Design review of a minibinder for the MJ1257 THUMP domain

The target was the THUMP domain of MJ1257, an uncharacterized protein from Methanocaldococcus jannaschii. The site combined an exposed strand edge with the face of a neighbouring helix, which carried both hydrophobic and charged side chains. All structures here were predicted, and each reported effect rests on a computed assessment of the interface, not on an experiment.

Target sequence: NIIKENKNNLKFSLRIIPLEIGCQTDINEIKKAISFLINKKKEKLKNKSFVVRCNRRGNHEFTSEELERIIGEYVLENFKDLNLRVNLKDWDFKINIEILQDESYISIFQ

Starting binder, 78 residues: QTLEERYDKLYNLMRARGRGMTFSLRYLRAKAEMGDEEEYREVLRDFAEFVLQNYAGEEGFEEAVEVAREILEELEAQ

In the starting model, the binder's short strand paired with the target through a backbone hydrogen bond from Thr22 to target Gly22. Binder Phe23 and Phe50 lay against target Ile21, with Phe50 also reaching target Lys32 and Phe36. The binder's Asp46 and Glu49 formed salt bridges with target Lys40, while its Arg19 and Tyr55 engaged target Glu29. Each round mutated the binder and was compared with the working design, the best one so far.

The first round changed Glu39 to Tyr, and the variant ranked worse. Glu39, in the binder's third helix, had made no steady contact with the target, yet the variant could not be placed with confidence. The contacts do not explain the loss.

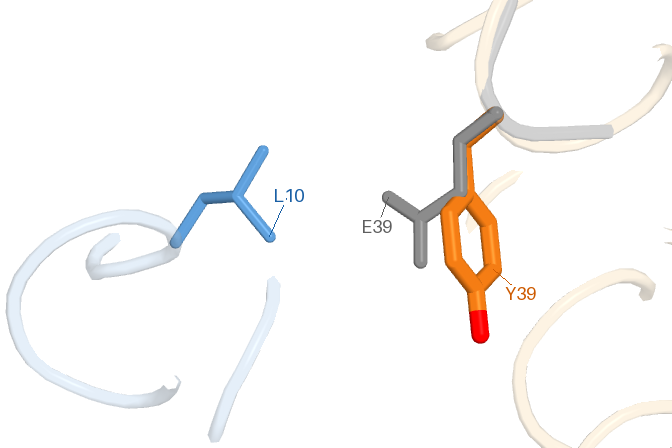
Glu39 to Tyr, laid onto the earlier pose near target Leu10, with the old side chain gray, the new one orange and target residues blue. Throughout, dashed lines are the polar contacts of just the one model drawn; the description keeps to bonds found in a majority of the models.

Round two tried Gln53 to Leu, which ranked about the same. In the third helix, the glutamine had grazed target Phe36 and Asn39; in a shifted pose, the leucine grazed only Phe36. A more hydrophobic side chain apparently added little at such a glancing contact, and it was not kept.

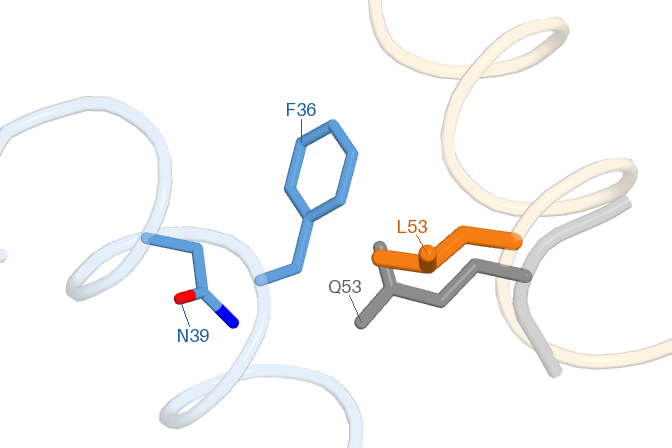
Gln53 to Leu, with target Phe36 and Asn39.

Arg19 to Leu and Leu25 to Pro came together in round three, and the pair ranked far lower. Arg19, in the loop before the strand, had formed a salt bridge with target Glu29, while Leu25 in the second helix only brushed target Leu19. No reliable pose emerged. Leucine cannot form that bridge, a plausible cause, although the two mutations were not separated.

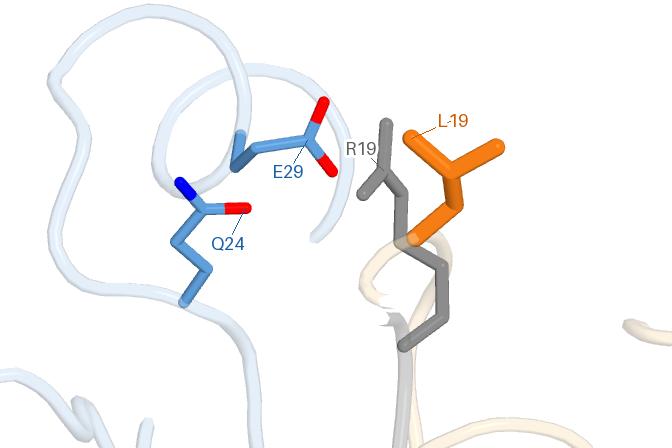
Arg19 to Leu, with target Gln24 and Glu29.

Round four made two strand mutations, Gly20 to Tyr and Thr22 to Ser, and ranked better. Gly20 had had no steady contact. In a shifted pose, the tyrosine packed against target Gly22, Cys23, Gln24 and Glu103, made a backbone hydrogen bond to Gln24 and hydrogen-bonded to target Tyr105. Binder Ser22 kept the backbone pairing with target Gly22 and now packed against it too. A broad ring with a polar tip seems well suited to this partly polar sheet surface, though either mutation could have contributed. Both entered the working design.

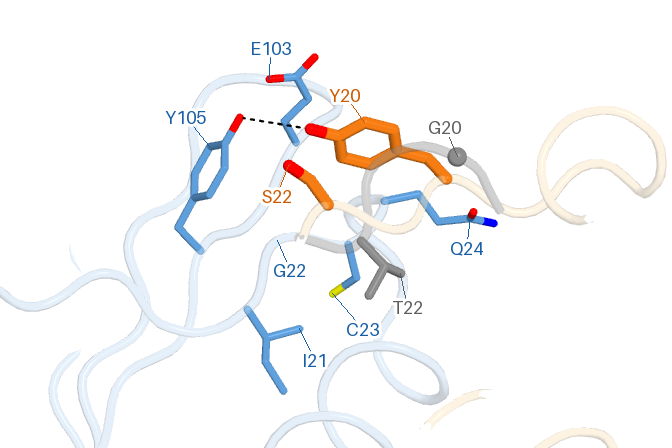
Gly20 to Tyr and Thr22 to Ser, with target Ile21, Gly22, Cys23, Gln24, Glu103 and Tyr105.

In round five, Tyr20 to Gly with Asp36 to Ser ranked worse. All the tyrosine's contacts vanished, the pose moved, and binder Ser22 and Phe50 lost packing against target Gly22 and Ala33, respectively. Loop position 36 had no steady contact in either form, so the result suggested that Tyr20 accounted for much of the previous gain.

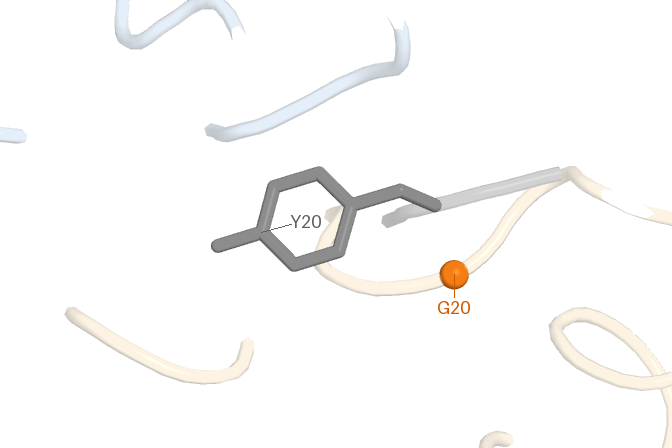
Tyr20 to Gly, with the old binder laid onto the new pose and no target residue close enough to draw.

Round six combined Phe23 to Ile with Phe50 to Tyr and ranked lower. Just after the strand, Ile23 still touched target Ile21. In the third helix, Tyr50 kept its predecessor's packing and added a hydrogen bond to the backbone of target Ala33. However, the pose shifted, and binder Tyr20 lost its packing on target Glu103 and its hydrogen bond to Tyr105. Reshaping this hydrophobic patch may have cost more along the sheet than the new bond returned.

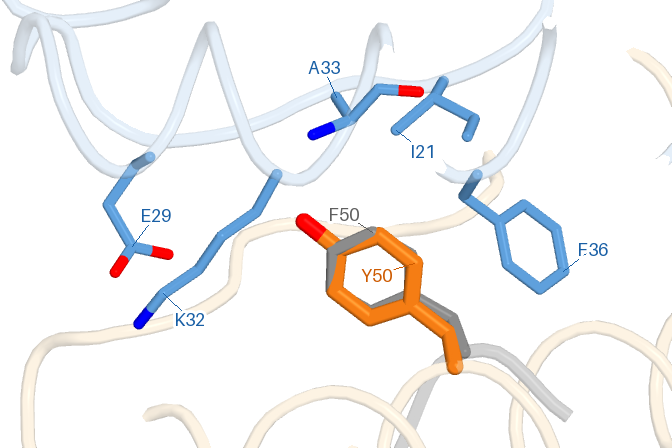
Phe50 to Tyr, with target Ile21, Glu29, Lys32, Ala33 and Phe36.

Ser22 to Tyr, alone in round seven, ranked far worse. The serine had sat against target Gly22 at the strand pairing, and with tyrosine the model found no dependable pose. Since threonine and serine had both allowed pairing, the likely problem was too much bulk where the backbones meet.

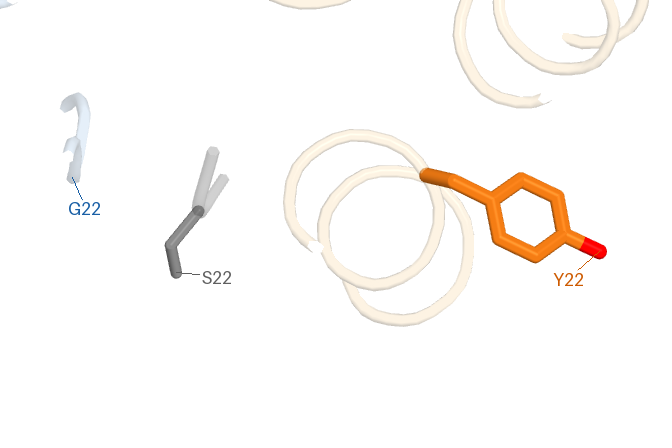
Ser22 to Tyr, laid onto the earlier pose beside target Gly22.

Round eight introduced Phe23 to Trp, Asp46 to Glu and Phe50 to Pro, and the result ranked far lower. The original residues had covered target Ile21 and Phe36 and bridged to Lys40; the variant had no trustworthy placement. Proline would remove a central ring and could disrupt the third helix, but the larger residues at 23 and 46 may share the blame.

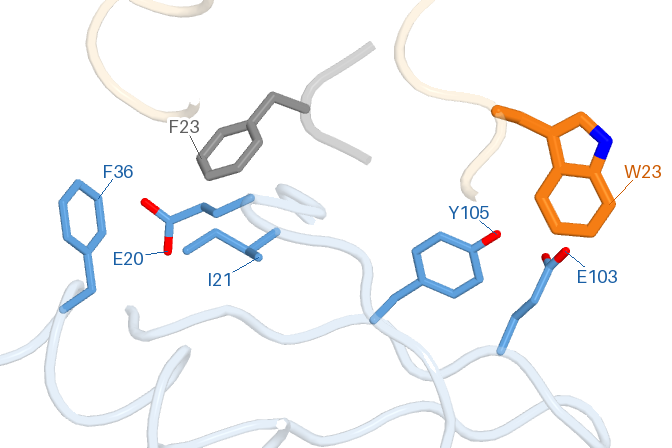
Phe23 to Trp, laid onto the earlier pose with target Glu20, Ile21, Phe36, Glu103 and Tyr105.

With Asn54 to Ala in round nine, the design ranked higher. Both residues packed against target Lys32 from the third helix. Around them, binder Glu58 gained a salt bridge to that lysine, and binder Arg19 was no longer close to its like charge and packed on target Glu29. Binder Leu25 and Arg26 lost contacts with target Tyr105 and Glu20, respectively. The small, helix-favoring alanine may have given the lysine room to reach an acidic partner. It was carried forward.

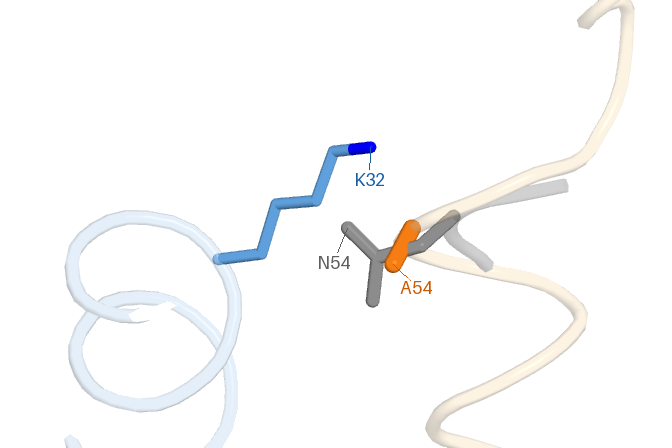
Asn54 to Ala, with target Lys32.

Round ten brought Met21 to Val, Leu25 to Pro and Leu28 to Glu, which together ranked far better. Direct contacts changed little: Val21 only skimmed target Gly22, Pro25 packed on target Leu19 as the leucine had, and position 28 in the second helix still had no steady contact. Binder Phe23 gained packing on target Phe36, while Arg19 lost its packing on target Glu29 and again approached Lys32. Valine favors strands and proline often fits the start of a helix, so the binder may have held its shape better, but no single mutation can be credited. All three joined the working design. Proline's presence here also pointed to Arg19 to Leu as the likelier problem in round three.

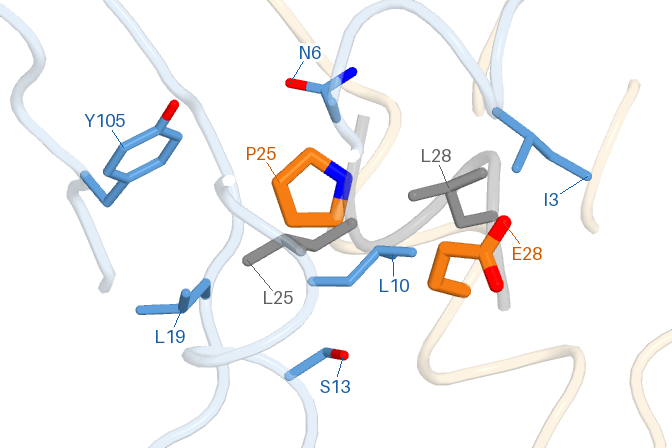
Leu25 to Pro and Leu28 to Glu, with the old binder laid onto the new pose near target Ile3, Asn6, Leu10, Ser13, Leu19 and Tyr105.

In round eleven, Arg26 to Ala and Ala54 to Pro ranked far worse. Position 26, in the second helix, remained a marginal contact near target Leu19. Pro54 still touched target Lys32, but neighbouring binder Gln53 came away from target Phe36. Proline late in the third helix may have distorted it, though the loss of arginine could also have mattered.

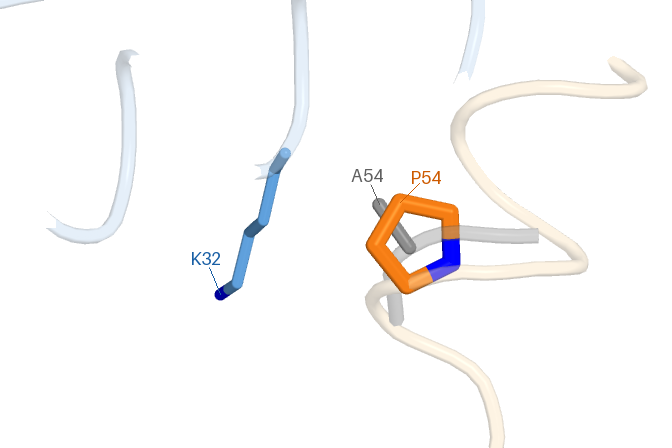
Ala54 to Pro, with target Lys32.

Round twelve paired Arg26 to Ala with Glu33 to Gly and ranked lower. The pose shifted and position 26 lost its light touch on target Leu19; position 33 had no steady contact before or after. Glycine may have loosened the second helix, or Arg26 may have mattered more than its contacts implied.

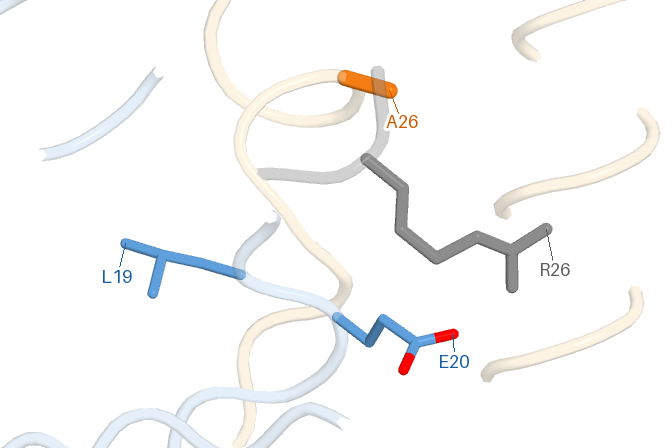
Arg26 to Ala, with target Leu19 and Glu20.

Arg19 to Lys and Lys31 to Gln left the ranking essentially unchanged in round thirteen. Lys19 preserved the salt bridge to target Glu29 and packed against it, while position 31 in the second helix stayed clear of the target. Either positive side chain seemed to serve at 19. The working design stayed as it was.

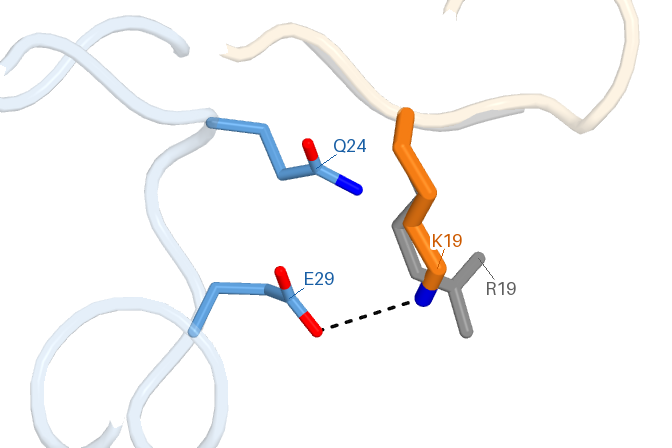
Arg19 to Lys, with target Gln24 and Glu29.

Round fourteen tested Asp8 to Tyr and Glu28 to Thr, and ranked level with the working design. Neither position, in the first and second helices, held a steady target contact, although binder Tyr55 gained packing on target Lys32. Glutamate at 28 therefore appeared dispensable. Neither mutation was adopted.

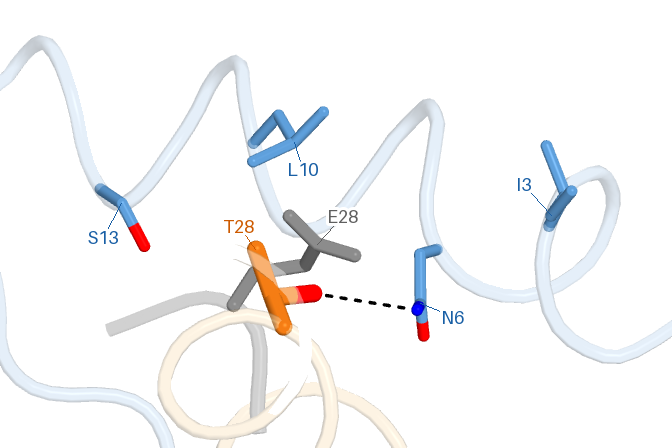
Glu28 to Thr, with target Ile3, Asn6, Leu10 and Ser13.

Round fifteen made Glu4 to Gln, Tyr7 to Phe and Arg26 to Lys, and the variant ranked far lower. The two first-helix positions had no steady target contact, and Lys26 no longer brushed target Leu19. The pose shifted, gaining some packing but losing hydrogen bonds from binder Gly18 to target Gln24 and from Tyr20 to target Tyr105, along with Asp46's packing on target Phe36. The effect of these conservative mutations was presumably indirect.

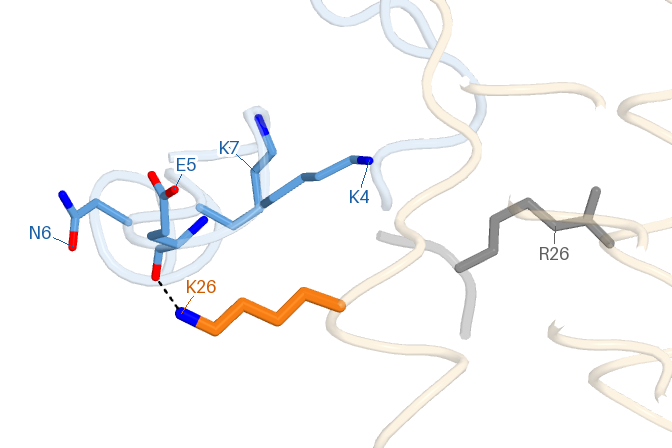
Arg26 to Lys, with the old binder laid onto the new pose near target Lys4, Glu5, Asn6 and Lys7.

Tyr11 to Met with Arg26 to Leu, in round sixteen, ranked far worse. Position 11 in the first helix had no steady target contact, and Leu26 grazed target Leu19 as arginine had. Yet binder Tyr20 lost its packing on target Glu103 and its hydrogen bond to Tyr105, and Glu49 lost its bridge to target Lys40. Each replacement of Arg26 had now accompanied a decline, but always alongside other mutations, and its slight contact did not explain why.

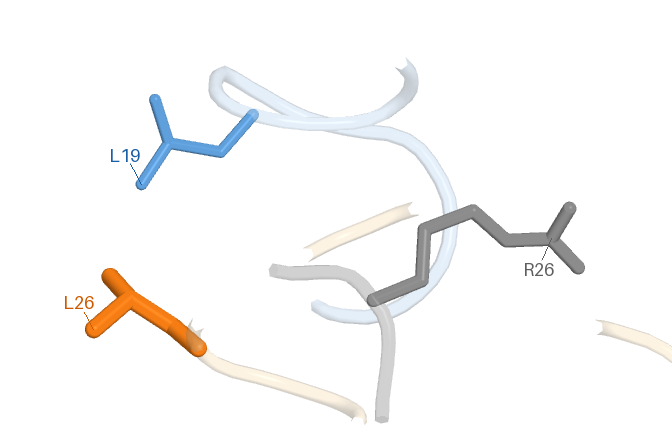
Arg26 to Leu, with the old binder laid onto the new pose beside target Leu19.

Round seventeen changed Lys31 to Ser, with no real change in rank. Neither side chain made steady contact with the target, consistent with the earlier tolerance of glutamine here. It was not kept.

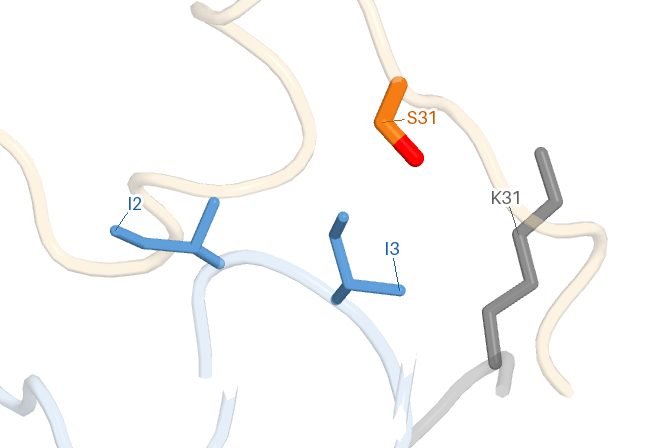
Lys31 to Ser, with the old binder laid onto the new pose near target Ile2 and Ile3.

The best design overall was the one from round ten. It ranked far higher than the start and had a confidently predicted interface, carrying Gly20 to Tyr, Met21 to Val, Thr22 to Ser, Leu25 to Pro, Leu28 to Glu and Asn54 to Ala.

Final binder: QTLEERYDKLYNLMRARGRYVSFSPRYERAKAEMGDEEEYREVLRDFAEFVLQAYAGEEGFEEAVEVAREILEELEAQ

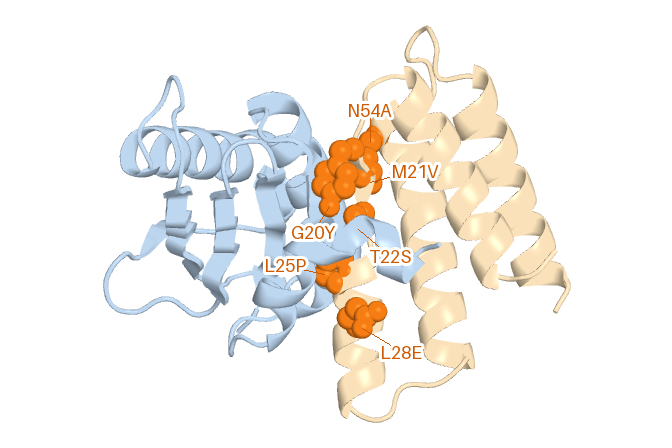
The final complex, with the target pale blue, the binder pale orange and side chains that differ from the start as orange spheres.

For this target, the predictions favor a short binder strand paired with target Gly22 and Gln24, with tyrosine at binder position 20 reaching target Glu103 and Tyr105 and a small residue at 22. Val21 and Pro25 are worth keeping together, although their separate contributions are unknown. Binder Phe23 and Phe50 should cover the hydrophobic patch formed by target Ile21, Ala33 and Phe36. Around it, the models favor arginine or lysine at 19 and the Tyr55 hydrogen bond for target Glu29, acids at 46 and 49 for target Lys40, and alanine at 54 with Glu58 for target Lys32. Binder positions 8, 28, 31 and 53 tolerated the changes tried. The predictions argue against bulk at 22, removing the ring at 20 and tyrosine at 39, and, less directly, against losing the charge at 19, putting proline in the third helix or replacing Arg26.